The binder covered a surface of strands, loops and helices on a pyridoxamine 5'-phosphate oxidase N-terminal domain-containing protein from Pseudomonadota, where aliphatic and aromatic side chains lay among charged ones.

Target sequence: MWETSAINGDENMTESECDAFLRQIRIGTLCTLNEDGSPNAVPLWYEWNGEKIRLFSSRDTGKVRRLTNDPRACFSVEDPVGVPEAWVTVEGTIRILNRGGKELAVKLAKLYYEGEQRTQTVAKWSKKNDWVLLELTPSRIRSMT

Starting 66-residue minibinder: MKVEAASYQVERLADDEYEVTFTVLADGEEYVLTERSSDASEAVIRLMAQMESRLGVKIFEPGVRW

The predicted pose of the binder on its target:
């Protein structure tokens, strides 16, 4: 069971609220570590399956190189400016898997795109063979609402 | 076409009701899409994708380059 705690102690999501928040379509930020231990952050599409944050990537990218060197990560999702403040962060470690990445990429293209853009992206990504799946296993989840 | 700027604005109309506007400045012209939604975050994402399709540009394509 992952921990839930509010940084300032005022507003913490319940487990079911965190689950619901993470299941909504958002763009999240993946934080990983450079070789010298300094932080790096990149925005990504994601899926929360009730247990893990799942991400896809082309194999030959900086995020995959960084995670190969140091699997520690944090994934952050928040509501946009103009909406009452809400966010969830997921700290943990990422496994890099050689299977499942294409399936997730195509699944998320169907969720994040629509119409002709969806159709074209699904076709293009289905032909690409350099996908990996990144599975973030939580060790700590923090939230605010 | 060259995108010079992209932004969104969220106006809260009521509890769980938002008016979301996505604006792109490209080739000196302004393009605007607006949607009312109970989920502002999803609306921003939908409007950005719709703008990409309408203009034939990429504003955000994660997982491929970075």
């Amino acid at each position: 069971m992952w921990e839930t705690s509010a940084i300032n102690g005022d507003e913490n999501m319940t487990e079911s609220e965190c689950d619901a928040f993470l299941r909504q379509i958002r763009i999240g930020t993946l934080c990983t570590l450079n070789e010298d231990g300094s932080p790096n952050a990149v925005p990504l599409w994601y899926e929360w399956n009730g247990e893990k944050i799942r991400l896809f990537s082309s194999r030959d990218t900086g995020k995959v190189r960084r995670l190969t060197n140091d699997p520690r990560a944090c994934f952050s999702v928040e509501d946009p400016v103009g909406v009452p403040e809400a966010w969830v962060t997921v700290e943990g470690t990422i496994r890099i898997l050689n299977r499942g990445g294409k399936e997730l990429a195509v699944k998320l293209a169907k969720l994040y795109y629509e119409g002709e853009q969806r159709t074209q992206t699904v076709a293009k990504w289905s032909k690409k063979n350099d996908w990996v799946l990144l599975e973030l296993t939580p060790s700590r989840i923090r939230s605010m609402t | 076409m060259k995108v010079e700027a992209a932004s969104y604005q969220v106006e809260r109309l009521a509890d769980d009701e938002y008016e979301v506007t996505f604006t792109v400045l490209a080739d000196g012209e302004e393009y605007v899409l607006t949607e009312r939604s109970s989920d502002a975050s999803e609306a921003v994402i939908r409007l950005m994708a719709q703008m990409e399709s309408r203009l034939g540009v990429k504003i955000f394509e994660p997982g491929v380059r970075w």

All structures and binding outcomes described here came from computation, with no experimental measurement behind them. Each candidate was made from, and compared with, the best design so far, termed the template. Residues belong to the binder unless assigned to the target.

## Candidate 1

S41E+A49Y+S53Y, all in the helix, greatly weakened predicted binding. In the template, S41 lay against target R26, A49 against target Y113, and S53 grazed target Q117. The candidate could not be placed reliably, and no single change could be blamed.

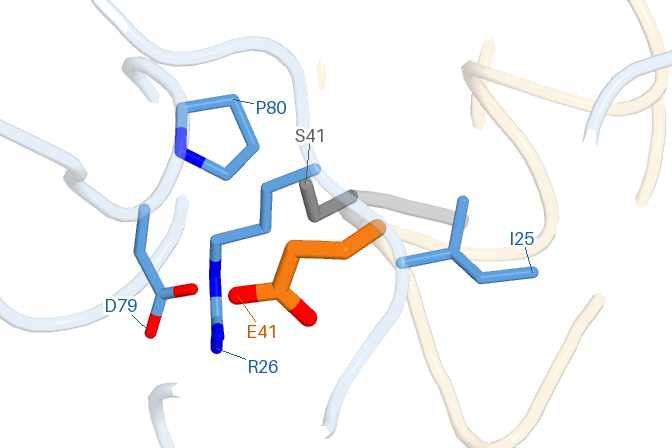
S41E laid onto the template's pose (old side chain gray, new orange), with target I25, R26, D79 and P80 in blue. Only one of the repeated predictions is pictured each time, with dashes for its possible hydrogen bonds; the text goes by what most predictions agree on, which may be fewer bonds.

## Candidate 2

Q50E, assessed against the target, gave a loss in predicted affinity. Helix residue Q50 had hydrogen-bonded to target E114, whereas the candidate had no dependable pose. Glutamate lacks the amide's hydrogen-bond donor and may have been repelled by that acidic partner.

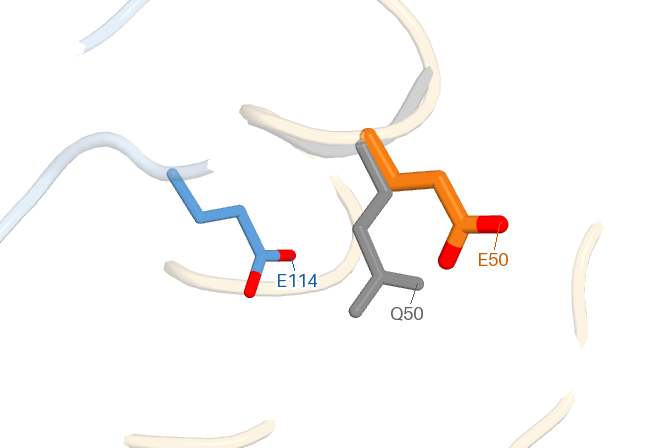
Q50E with target E114.

## Candidate 3

In the A49Y+V64Q+R65T candidate, the binder's modelled hold was stronger, and this became the template. In the helix, A49 had touched only target Y113; tyrosine also reached target I27, W45 and Y112 and hydrogen-bonded to target W45. In the C-terminal loop, V64 had rested on target W125 and W131. Q64 instead met target L44 and F56, its backbone hydrogen-bonding to target S57 and S58. R65 had skimmed target T61, while T65 settled against target W131.

Nearby, G63 exchanged its backbone bond to target S58 for bonds to target P43 and K63. Better filling of an aromatic patch and rearranged backbone pairing were both plausible contributors, but their effects could not be separated.

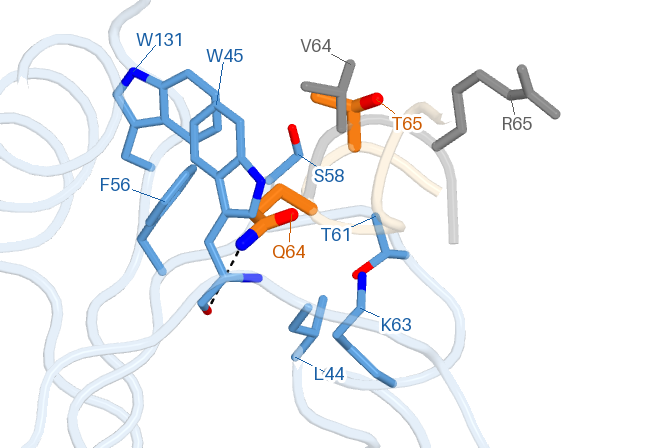
V64Q+R65T with target L44, W45, F56, S58, T61, K63 and W131.

## Candidate 4

The set E42N+I45L+T65I fell far short of the template in predicted binding. In the helix, N42 kept little of the contact E42 had made with target I25, although L45 retained target I25, R26 and I27 and added target Y112. In the loop, I65 left target W131 and only brushed target T61 and K63. The diminished packing at positions 42 and 65 may have mattered, though leucine's different shape could not be excluded.

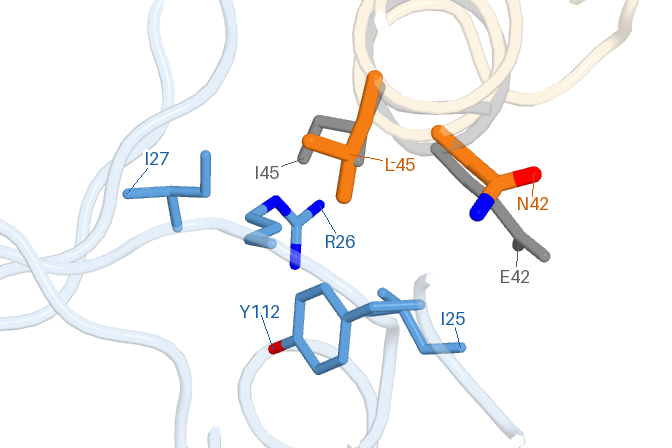
E42N+I45L with target I25, R26, I27 and Y112.

## Candidate 5

Here Q64A+T65L+W66F sharply lowered computed binding. In the template, these loop residues had covered target V42, L44, F56 and W131, with backbone bonds from Q64 to target S57 and S58. No reliable complex emerged. Smaller side chains at 64 and 66 may have loosened the loop, but none of the changes was tested alone.

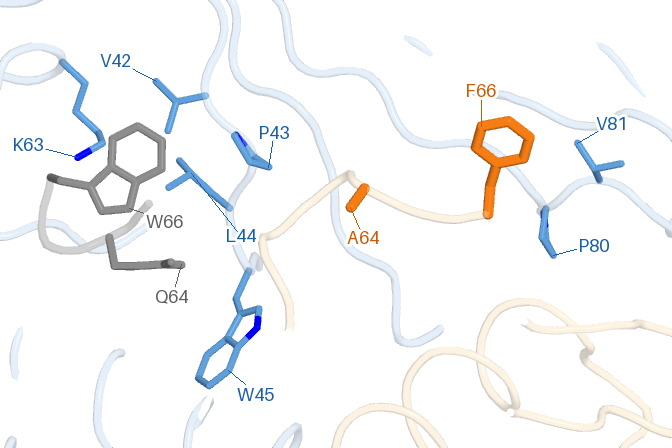
Q64A+W66F laid onto the template's pose, with target V42, P43, L44, W45, K63, P80 and V81.

## Candidate 6

Y18W was predicted to be strongly affinity-lowering. Y18, in the second strand, had rested against target V83, and the candidate's placement was uncertain. The larger indole perhaps did not fit beside this target loop, despite preserving aromatic character.

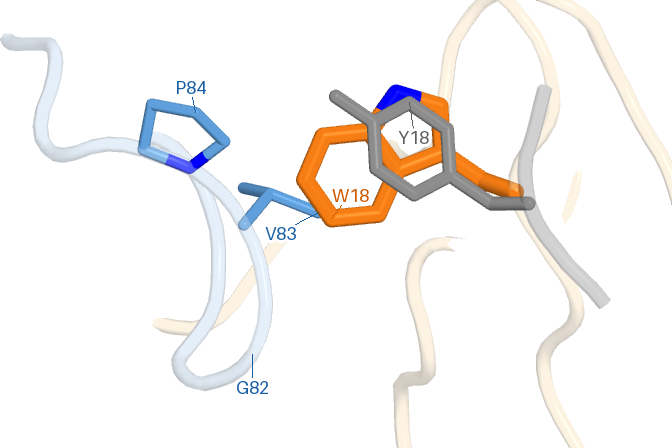
Y18W laid onto the template's pose, with target G82, V83 and P84.

## Candidate 7

A40R greatly weakened modelled binding to the target. Helix residue A40 had made only glancing contact with target P80 and V83, and no trustworthy pose was found with arginine. A long, charged side chain probably suited this nonpolar spot poorly.

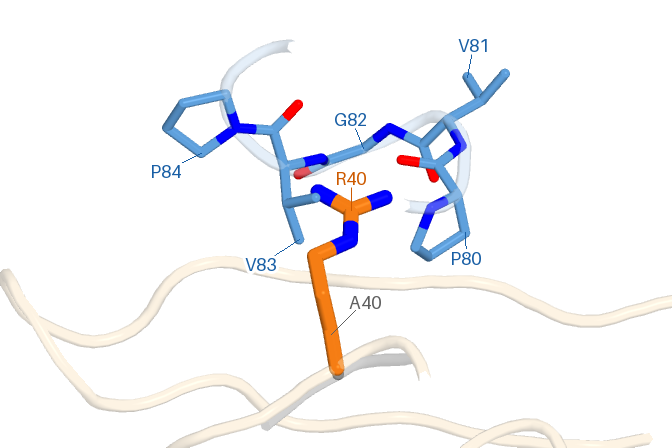
A40R laid onto the template's pose, with target P80, V81, G82, V83 and P84.

## Candidate 8

M48Y, evaluated against the target, showed a loss in computed affinity. Helix residue M48 had grazed target I27, while tyrosine found no lasting partner. V44 and F60 gained packing, but G63 lost its backbone bond to target P43, and Q64 lost its contact with target L44 and its bond to target S57. The ring may therefore have disturbed the C-terminal loop indirectly.

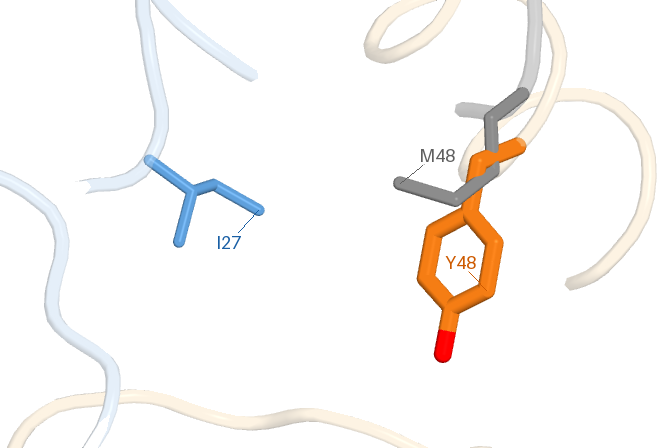
M48Y with target I27.

## Candidate 9

In the Y49W candidate, the binder's predicted hold was far weaker. Y49 had nestled among target I27, W45, Y112 and Y113, hydrogen-bonding to target W45. With tryptophan, the binding mode was unresolved. The patch apparently required more than aromatic bulk, possibly tyrosine's narrower ring or its hydroxyl.

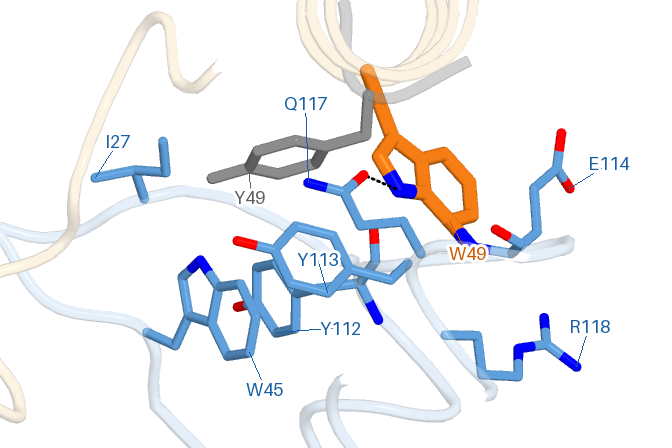
Y49W with target I27, W45, Y112, Y113, E114, Q117 and R118.

## Candidate 10

E35R outperformed the template in predicted binding and was carried forward. Neither side chain at this third-strand position made persistent contact with the target. Elsewhere, R46 gained a hydrogen bond to the backbone of target L111, and the Q64 backbone gained one to target K63. The charge reversal may have suited the target's acidic residues at a distance, but direct contacts offered no explanation.

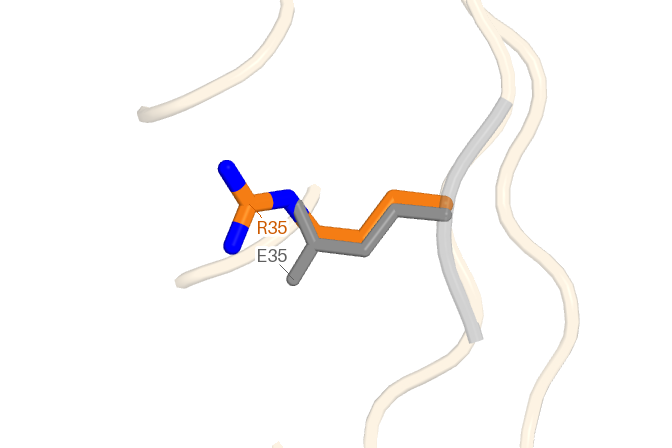
E35R, with no target residue close enough to be drawn.

## Candidate 11

Here S41D steeply lowered expected binding. S41 had sat against target R26, and the aspartate candidate could not be positioned with confidence. Although an acid beside arginine might seem attractive, target E78 and D79 were also nearby. Repulsion, or the cost of burying a charge, would fit both this result and the earlier candidate containing S41E.

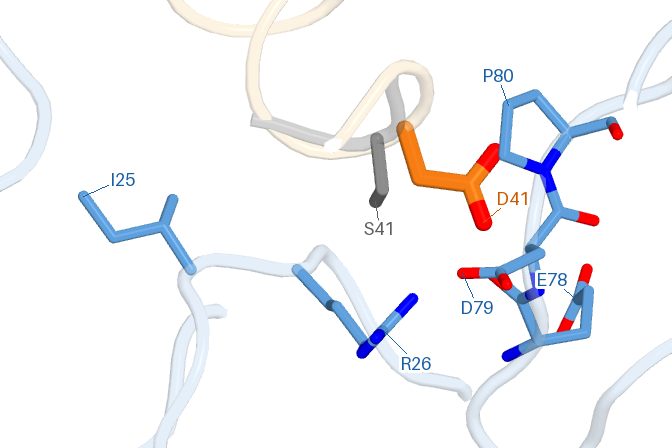
S41D laid onto the template's pose, with target I25, R26, E78, D79 and P80.

## Candidate 12

R46Y was classed as strongly affinity-lowering in the prediction. From the helix, R46 had formed a salt bridge with target E114 and a hydrogen bond to the backbone of target L111. The candidate lacked a credible pose, plausibly because a neutral ring could not replace that charge pairing.

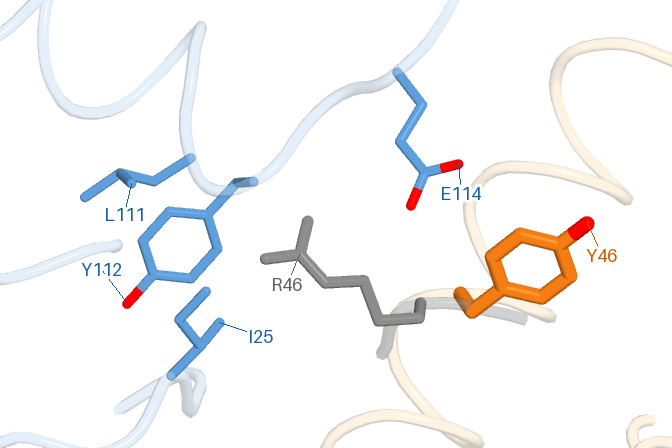
R46Y with target I25, L111, Y112 and E114.

## Candidate 13

R46V greatly weakened predicted binding and likewise left the complex undefined. Short, nonpolar valine could reproduce neither arginine's bond to target L111 nor its salt bridge with target E114. Together with R46Y, this suggested a need for positive charge and reach at this position.

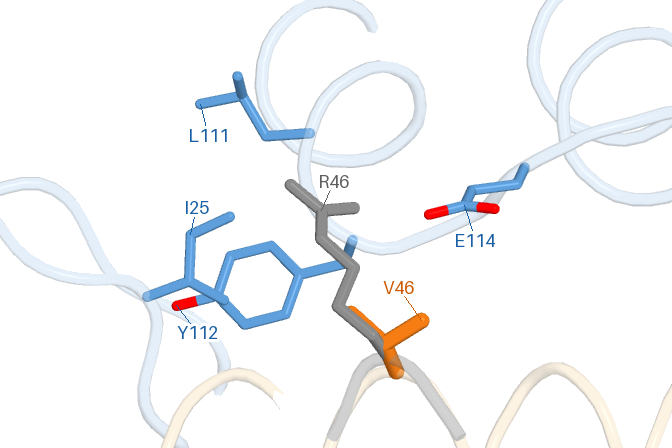
R46V with target I25, L111, Y112 and E114.

## Candidate 14

Y49Q, assessed against the target, gave a large loss in modelled affinity. Glutamine still touched target Y113 and hydrogen-bonded to the backbone of target Y112, but tyrosine's packing and hydrogen bond with target W45 were gone. S41, Q50 and P62 also lost contacts. As with Y49W, the result pointed to a specific fit for tyrosine, which a flexible polar group could not supply.

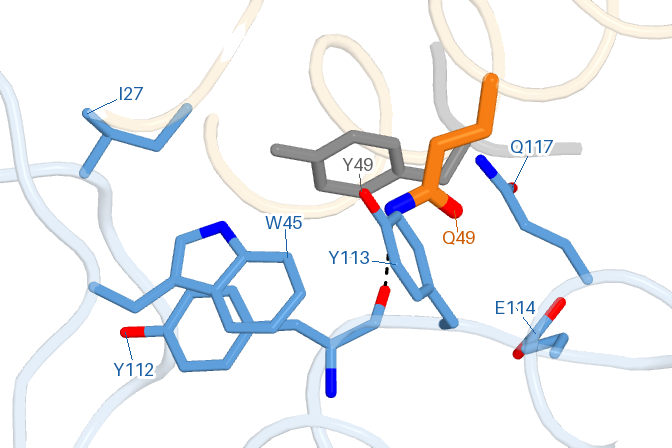
Y49Q with target I27, W45, Y112, Y113, E114 and Q117.

## Candidate 15

In the A40Y+F60L+Q64Y candidate, the binder's computed hold was much weaker. Y40 lay against target D79, P80 and V83 and hydrogen-bonded to the aspartate, while loop residue L60 kept phenylalanine's partners, target I27 and P43. Y64 retained target F56 and S58 and reached target W125, but gave up packing with target L44 and hydrogen bonds to target W45, S57 and K63. Erosion of this network may have outweighed the added contacts, although the changes were not isolated.

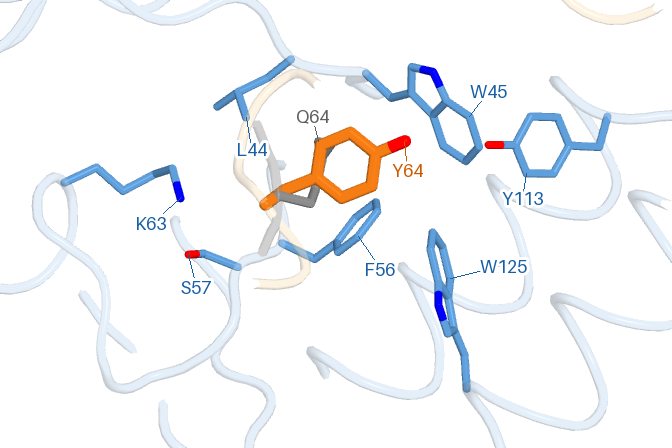
Q64Y with target L44, W45, F56, S57, K63, Y113 and W125.

## Candidate 16

R54E surpassed the template in predicted binding and was retained. This helix position had no stable target contact before or after. Elsewhere, S41 gained contact with target P80, R46 packed against target E114, and Q64 bonded to the backbone of target F56. Lost were Y49's contact with target Y112, Q50's bond to target E114 and Q64's bond to target K63. These mixed shifts did not clearly explain the gain.

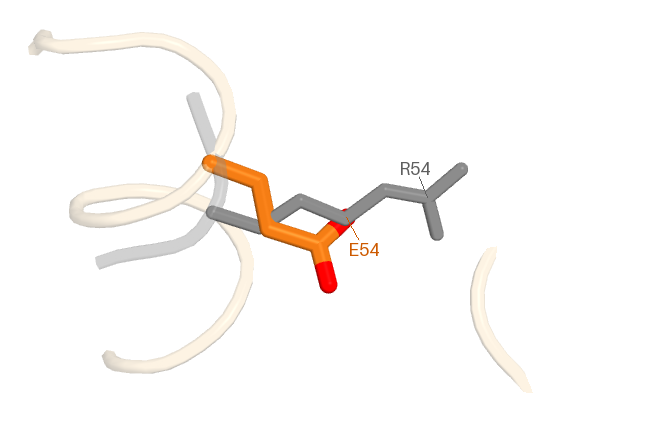
R54E, with no target residue near enough to be shown.

## Final design and target preferences

The best design carried E35R+A49Y+R54E+V64Q+R65T. It was predicted to bind far better than the starting design, with a confidently modelled interface.

Final sequence: MKVEAASYQVERLADDEYEVTFTVLADGEEYVLTRRSSDASEAVIRLMYQMESELGVKIFEPGQTW

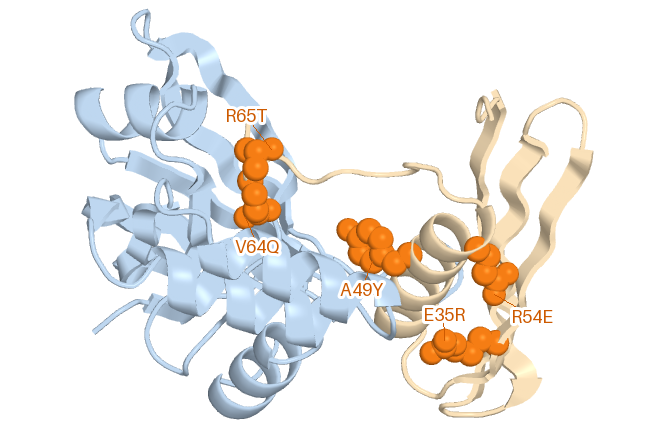
The final complex, with the target pale blue, the binder pale orange and side chains differing from the start as orange spheres.

In the helix, the predictions favored tyrosine at 49 against target W45 and Y113, and arginine at 46 for target E114 and the adjacent backbone. Nonpolar I45 covered target I25 to I27, with E42 alongside. In the C-terminal loop, they favored glutamine at 64, threonine at 65 and tryptophan at 66, although these were only varied in combination. G63 and Q64 paired with the target's strand backbones, flanked by nonpolar packing from F60 and P62. From the strands, Y8, V10 and Y18 covered target P80 to V83.

The predictions disfavored acids at 41 and 50, bulkier residues at 18, 40 and 48, and every tested replacement of R46 or Y49. Away from the interface they favored arginine at 35 and glutamate at 54, opposite charge reversals that supported no simple rule about net charge.